# Mutating a nanobody against a nucleotidyltransferase domain

The surface this nanobody covers is a largely hydrophobic helix face with a neighbouring loop and strand. It belongs to a nucleotidyltransferase domain-containing protein from the PVC group of bacteria. Every structure and effect on binding here is computed, not measured.

Target: MSGARTVERRRAPQLARRYARALRAELAGQVRLITLYGSRARGDAHAGSDYDFLVVLDSPTQKERETVMATGAQLLLETDQLCTALVYSPEQWEQVQQSPLGWNILREGVEL

Starting nanobody: EVQLVESGGGLVQAGGSLRLSCVASGITISLNVLAWYRQPPGNERDWVATIILGITKYADSVKGRFTVSRDNAKNTLYLQMNSLEPEDTATYYCWDYNRAIWGQGTLVTVSS

The predicted pose of the binder on its target:
């Protein structure tokens, strides 16, 4: 795409990078994509804004969803900052891409 | 289909207490990240509280007065509101971070 958006991937907030590293450590090779979206990705967040993530896993069972929740809960205890995620399979993420939510993530998201 | 249905709103005098309920269907609330928001008349929705794996975070404006709890057997999220003030007047909404859905809301009016 000529003239496409400038990718500022290296600009992800420190907490978002920490969250992504923790998820990859806990879920190993199951992670296909982690993307920060919302106000923290756009740069218009206020101090109380949460961190919204898209997490695409190969085969998200309830165990993997609980691992993602536990990672967010641990960071909340440690930092008083809320990290939450939409957890999708690749097929589910493909479907979401056909919606306003998916368009926003693709346009404004910061890959981790 | 996933639905969140709030109830328990009503008219209450300042200093009083009220408990709101959010009944979920199509999800298991103990396995999801849930929040309460409120929308004062003529204003934007404001975050009130979030629960993730039994860990709660509250907006400064309600800390010490509001308590979030769950009843997993009834698949219900509660908001206990004590020491209510006229500024707490709003429509209260339940939010599920995992599915990105809102409930329909329940109106709380606090009279002076």
């Amino acid at each position: 795409m000529s003239g496409a958006r400038t990718v500022e991937r290296r600009r992800a907030p420190q907490l978002a990078r920490r969250y992504a590293r923790a998820l990859r450590a806990e879920l190993a090779g199951q992670v296909r994509l982690i993307t920060l979206y919302g106000s923290r990705a756009r740069g218009d967040a206020h101090a109380g804004s949460d961190y919204d993530f898209l997490v695409v896993l190969d085969s998200p069972t309830q165990k993997e969803r609980e691992t993602v929740m536990a990672t967010g809960a641990q960071l909340l205890l440690e930092t008083d900052q809320l990290c939450t995620a939409l957890v999708y399979s690749p097929e589910q993420w493909e479907q979401v891409q056909q919606s306003p939510l998916g368009w926003n993530i693709l346009r404004e998201g910061v890959e981790l | 289909e996933v639905q969140l249905v709030e109830s328990g709103g009503g008219l209450v005098q300042a200093g009083g207490s009220l408990r709101l309920s959010c009944v979920a269907s199509g999800i298991t609330i103990s396995l999801n990240v849930l929040a309460w928001y409120r929308q004062p008349p003529g204003n934007e929705r404001d975050w009130v509280a979030t629960i993730i794996l039994g860990i709660t975070k509250y907006a400064d404006s309600v800390k010490g007065r509001f308590t979030v709890s769950r009843d997993n057997a009834k698949n219900t999220l509660y908001l206990q509101m004590n020491s209510l003030e006229p500024e707490d007047t709003a429509t209260y909404y339940c939010w599920d971070y995992n599915r990105a859905i809102w409930g329909q809301g329940t109106l709380v009016t606090v009279s002076s």

Numbering runs sequentially along each chain, not by an antibody scheme. Mutations are always in the nanobody, and each round is compared with the working design, the best so far.

## Round 1

Leucine 31 to asparagine in CDR1 comes with threonine 50 to phenylalanine in CDR2. The originals touch target Gln62 and Leu82, respectively. Predicted affinity decreases sharply, and no reliable pose emerges. Lost hydrophobic contact or crowding by the ring could be responsible.

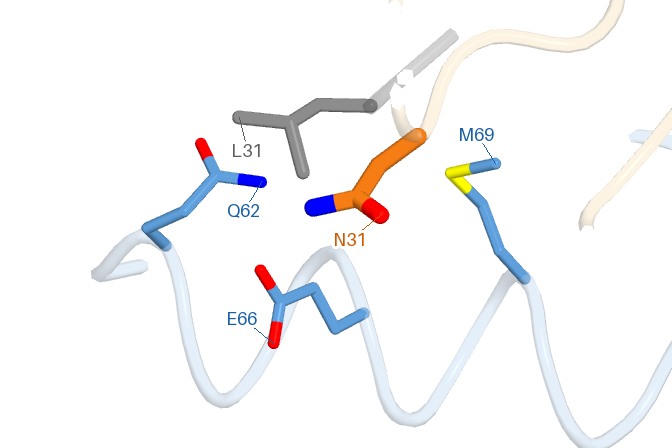
Leucine 31 to asparagine, overlaid on the earlier pose near target Gln62 and Glu66, with old side chain gray, new orange and target blue. Throughout, dashed lines are the polar contacts of just the one model drawn; some don't hold up in repeat predictions, and the text doesn't count them.

## Round 2

Leucine 31, leucine 53 and isoleucine 55 all go to methionine. Leu31 meets target Gln62, while the CDR2 pair covers the target helix at Met69, Ala70, Ala73, Leu76 and Leu77. Predicted affinity decreases steeply, leaving the pose uncertain. Three flexible side chains may define the surface poorly.

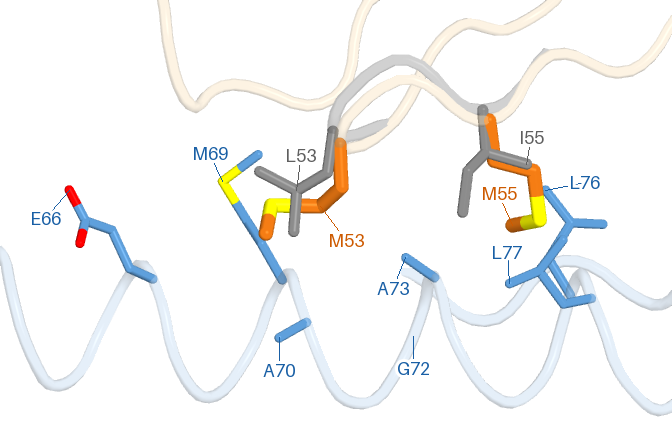
Leucine 53 and isoleucine 55 to methionine, overlaid on the earlier pose near target Met69, Ala73 and Leu77.

## Round 3

The mutations are leucine 31 to histidine, valine 33 to glutamine and leucine 53 to valine. Leu31 touches target Gln62, and the other two share target Met69. A large decrease in predicted affinity follows, without a dependable pose. Less hydrophobic cover for Met69 is one possible cause.

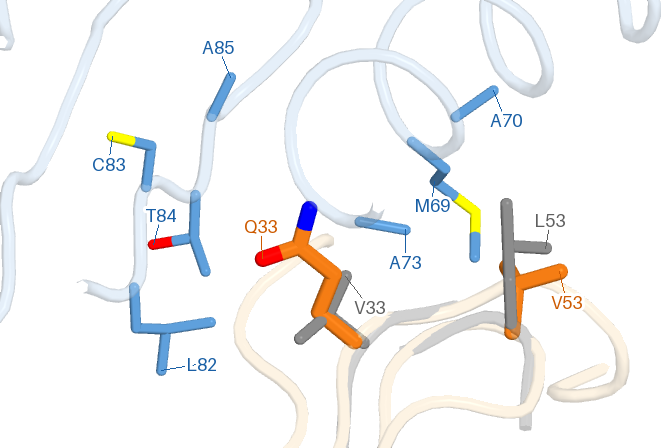
Valine 33 to glutamine and leucine 53 to valine, overlaid on the earlier pose near target Met69 and Ala73.

## Round 4

Leucine 53 to methionine is paired with asparagine 98 to glutamine in CDR3. Leu53 rests on target Met69, Ala70 and Ala73; Asn98 only grazes target Leu86.

Predicted affinity increases, and both mutations enter the working design. Met53 keeps the same partners, while Gln98 forms backbone hydrogen bonds with target Arg65 and Val87. Glutamine's extra reach may help, though neither mutation is tested alone.

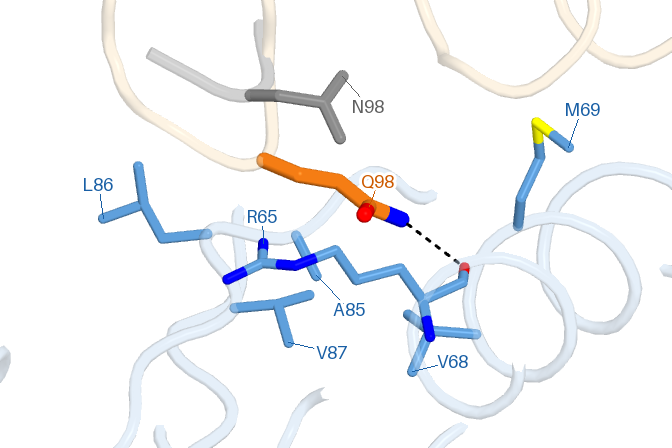
Asparagine 98 to glutamine, with target Arg65, Leu86 and Val87.

## Round 5

Next come valine 33 to threonine, isoleucine 55 to valine and CDR3's tyrosine 97 to arginine. The originals contact target Met69, the Ala73/Leu76/Leu77 patch and Thr84, respectively.

Predicted affinity decreases. Arg97 gains a salt bridge to target Asp52 and Val55 keeps its partners, but Thr33 makes little contact and Gln98 loses its bond to target Arg65. Those losses may outweigh the gain.

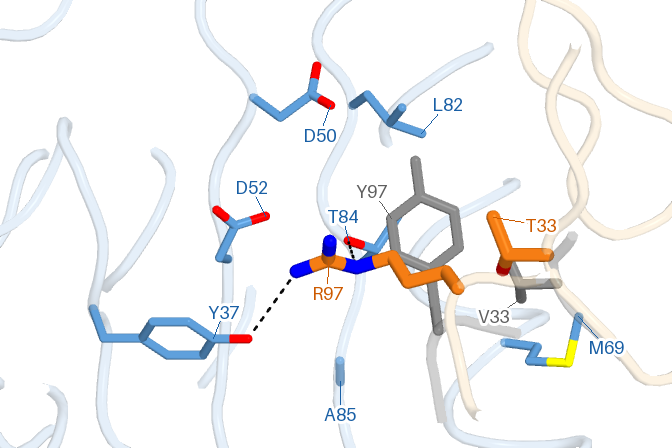
Tyrosine 97 to arginine and valine 33 to threonine, with target Asp52, Met69 and Thr84.

## Round 6

This round combines asparagine 32 to aspartate, valine 33 to threonine and tyrosine 97 to lysine. Asn32 brushes target Gln62 and Met69, Val33 touches Met69, and Tyr97 lies against target Thr84.

Predicted affinity increases, so all three are kept. Lys97 forms a salt bridge with target Asp52, Thr33 settles against Thr84, and Asp32 has no consistent partner. The charge pairing plausibly helps, but round 5 shows it is no guarantee.

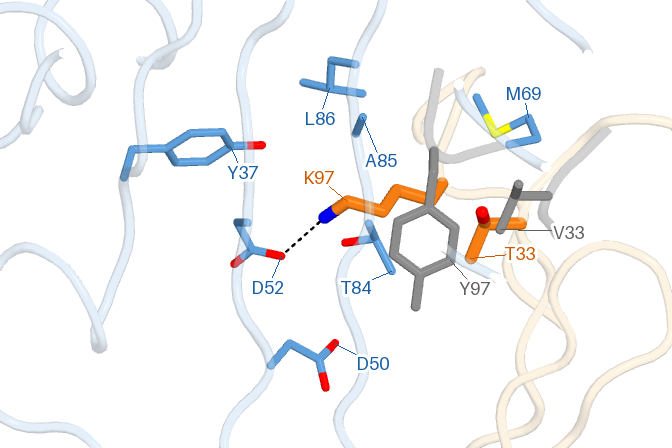
Tyrosine 97 to lysine and valine 33 to threonine, with target Asp52 and Thr84.

## Round 7

CDR2 receives isoleucine 52 to leucine and isoleucine 55 to methionine. Ile52 bridges target Ala73 and Leu82; Ile55 covers target Ala73, Leu76 and Leu77. The result is a decrease in predicted affinity. Met55 keeps its partners, but Leu52 trades Leu82 for target Met69 and Gly72, suggesting that side-chain branching matters here.

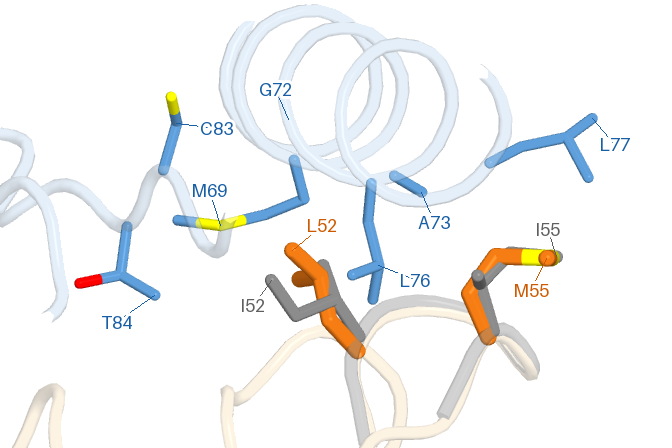
Isoleucine 52 to leucine and isoleucine 55 to methionine, with target Met69, Ala73 and Leu76.

## Round 8

The mutations are threonine 50 to glutamine, isoleucine 55 to tyrosine and threonine 56 to valine. Thr50 meets target Leu82, Ile55 sits on the helix, and Thr56 skims target Leu76. Predicted affinity decreases greatly, and the pose becomes unreliable. The larger residues at 50 and 55 may not fit.

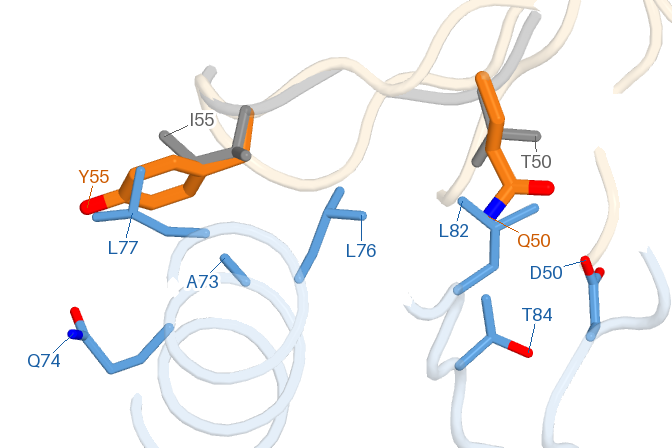
Isoleucine 55 to tyrosine and threonine 50 to glutamine, with target Leu76, Leu77 and Leu82.

## Round 9

Threonine 50 to valine accompanies isoleucine 52 to phenylalanine. Both originals touch target Leu82, and Ile52 also reaches Ala73. Predicted affinity decreases sharply, with no trustworthy pose. The ring could be too bulky, or Thr50's hydroxyl could matter.

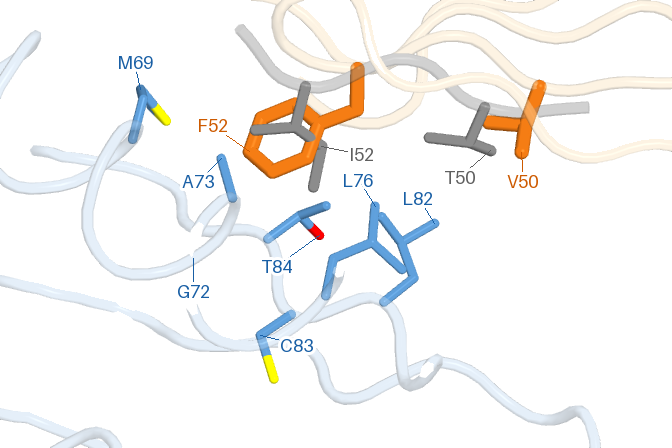
Isoleucine 52 to phenylalanine and threonine 50 to valine, with target Ala73 and Leu82.

## Round 10

Methionine 53 to leucine is tried with lysine 97 to phenylalanine. Met53 covers target Met69, Ala70 and Ala73, while Lys97 pairs with target Asp52 and touches Thr84.

There is a large decrease in predicted affinity. Leu53 misses Ala73, and Phe97 keeps Thr84 but cannot form the salt bridge. Losing that charge pair is a likely contributor.

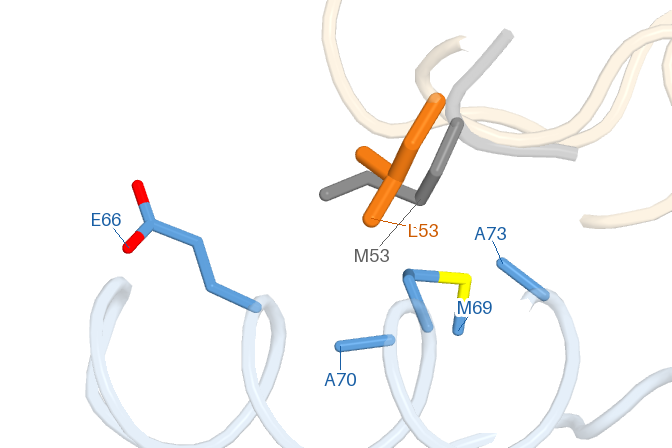
Methionine 53 to leucine, with target Met69, Ala70 and Ala73.

## Round 11

Here leucine 31 to phenylalanine joins isoleucine 52 to valine. Leu31 lies on target Gln62 and Glu66, and Ile52 on target Ala73 and Leu82. Predicted affinity decreases steeply. Phe31 retains both partners, but Val52 loses Leu82, as does the nanobody's Lys57. Valine may be too short to span helix and loop.

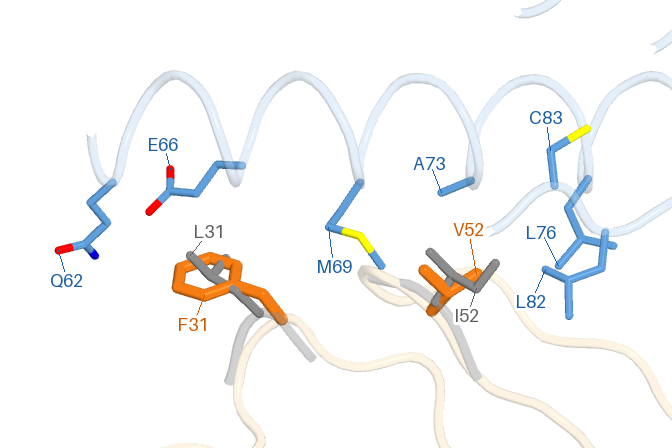
Isoleucine 52 to valine and leucine 31 to phenylalanine, with target Gln62, Ala73 and Leu82.

## Round 12

The set is leucine 31 to phenylalanine, threonine 50 to aspartate and lysine 57 to arginine. Leu31 touches target Gln62 and Glu66, and Thr50 target Leu82. CDR2's Lys57 contacts target Leu76, Asp80 and Leu82, hydrogen-bonding to the Asp80 backbone.

Predicted affinity decreases heavily, and the placement is uncertain. A carboxylate beside hydrophobic Leu82 may be costly.

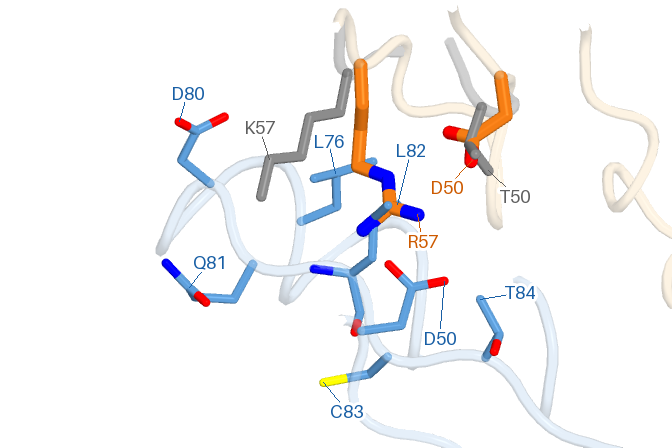
Lysine 57 to arginine and threonine 50 to aspartate, overlaid on the earlier pose near target Asp80 and Leu82.

## Round 13

Threonine 50 to valine, isoleucine 55 to leucine and glutamine 98 to lysine come together. Thr50 touches target Leu82 and Ile55 the helix; Gln98 now meets target Met69 and bonds to the Ala85 backbone.

The decrease in predicted affinity is large. Val50 keeps Leu82, but Leu55 loses target Leu76, and Lys98 only brushes target Arg65 and Leu86. New polar contacts elsewhere apparently cannot offset the poorer packing.

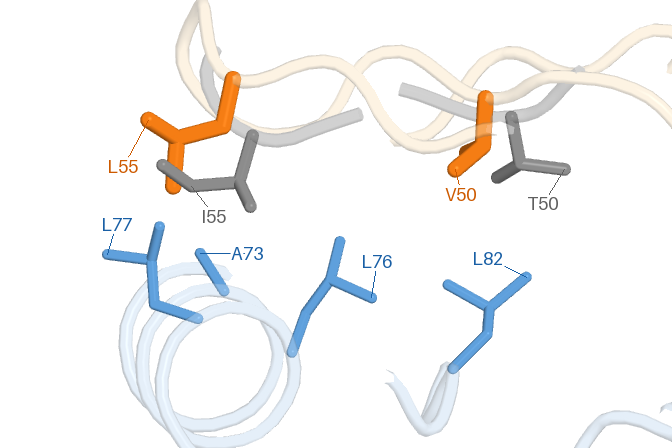
Isoleucine 55 to leucine and threonine 50 to valine, with target Leu76, Leu77 and Leu82.

## Round 14

Isoleucine 55 to valine is combined with arginine 99 to glutamine in CDR3. Ile55 covers target Ala73, Leu76 and Leu77; Arg99 has no lasting contact.

Predicted affinity increases, and both mutations carry forward. Val55 holds the same patch, Gln99 stays free, and Lys97 adds target Ala85 and Leu86, though Gln98 loses its Ala85 bond. Removing a positive charge near target Arg65 might help. Val55 also featured in round 5's decrease, so its contribution is unclear.

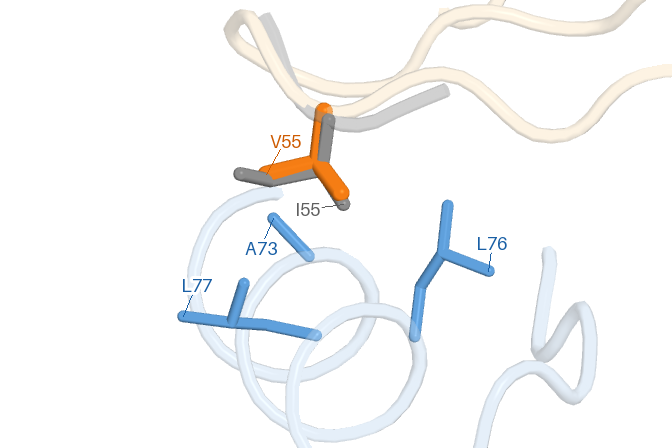
Isoleucine 55 to valine, with target Ala73, Leu76 and Leu77.

## Round 15

The mutations are leucine 31 to glutamine, threonine 50 to serine and valine 55 to leucine. The originals contact target Gln62/Glu66, Leu82 and Ala73/Leu76/Leu77, respectively. Predicted affinity decreases sharply, without a credible pose. Both CDR2 positions lose their beta-branching, which may loosen the fit.

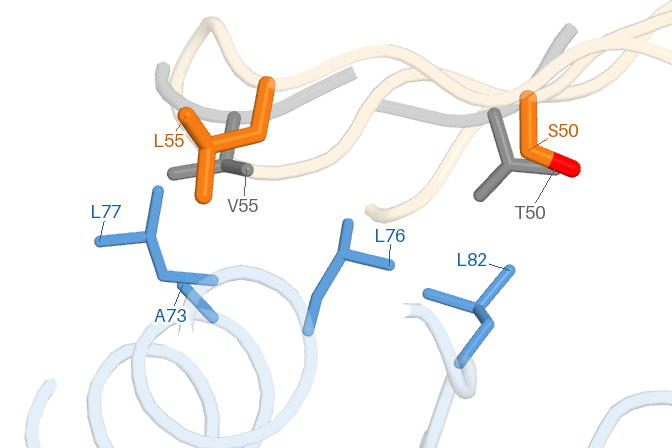
Valine 55 to leucine and threonine 50 to serine, with target Leu76, Leu77 and Leu82.

## Round 16

Threonine 50 to tyrosine comes with lysine 97 to tryptophan. Thr50 touches target Leu82, while Lys97 pairs with target Asp52 and lies along Thr84 to Leu86. A steep decrease in predicted affinity leaves the pose unresolved. Added bulk and the forfeited salt bridge are both plausible causes.

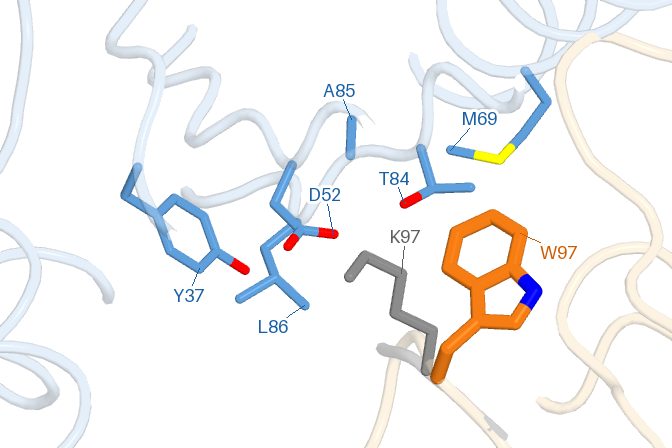
Lysine 97 to tryptophan, overlaid on the earlier pose near target Asp52 and Thr84.

## Round 17

Leucine 31 to valine is paired with threonine 56 to serine. Leu31 meets target Gln62 and Glu66, and Thr56 grazes target Leu76. Predicted affinity is essentially unchanged, so the working design stays. Val31 keeps only Glu66 and Ser56 still skims Leu76, suggesting both positions tolerate modest trimming.

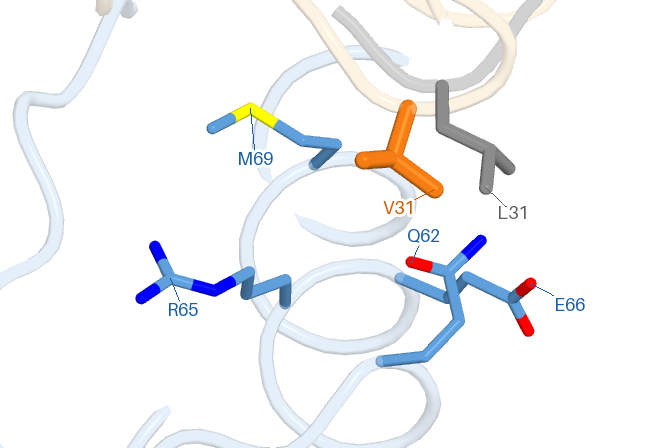
Leucine 31 to valine, with target Gln62 and Glu66.

## What this target wants

The best design is round 14's, which includes the mutations from rounds 4 and 6. Its predicted affinity is far above the starting nanobody's, and its interface is confidently modelled.

Final nanobody: EVQLVESGGGLVQAGGSLRLSCVASGITISLDTLAWYRQPPGNERDWVATIIMGVTKYADSVKGRFTVSRDNAKNTLYLQMNSLEPEDTATYYCWDKQQAIWGQGTLVTVSS

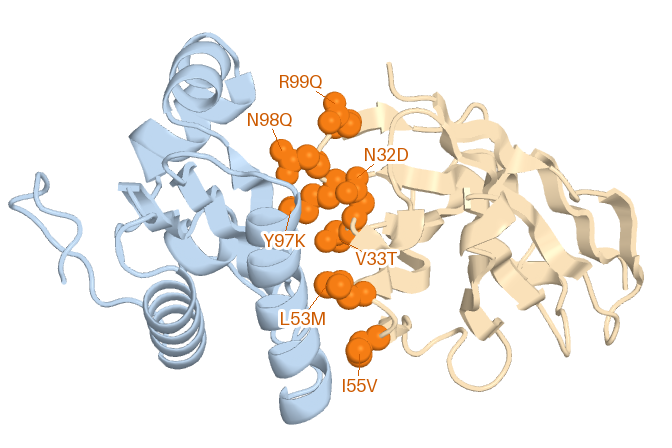
The final complex, with target pale blue, nanobody pale orange and mutated side chains as orange spheres.

The predictions favor compact hydrophobic cover for the target helix from Met69 to Leu77, supplied by the nanobody's Ile52, Met53 and Val55. Target Leu82 is enclosed by the nanobody's Trp47, Thr50, Ile52 and Lys57, with Lys57 also bonding to the target's Asp80 backbone.

Along the target strand, they favor Thr33 against Thr84, a lysine at 97 that reaches target Asp52, and a glutamine at 98 bonding to the Val87 backbone. At the edge, leucine or valine appears to serve at nanobody position 31.

Avoid aromatic substitutions at nanobody positions 50, 52, 55 and 97, and be wary of any change to Thr50 or Ile52. Every variant altering either has lower predicted affinity, although each carries other mutations too.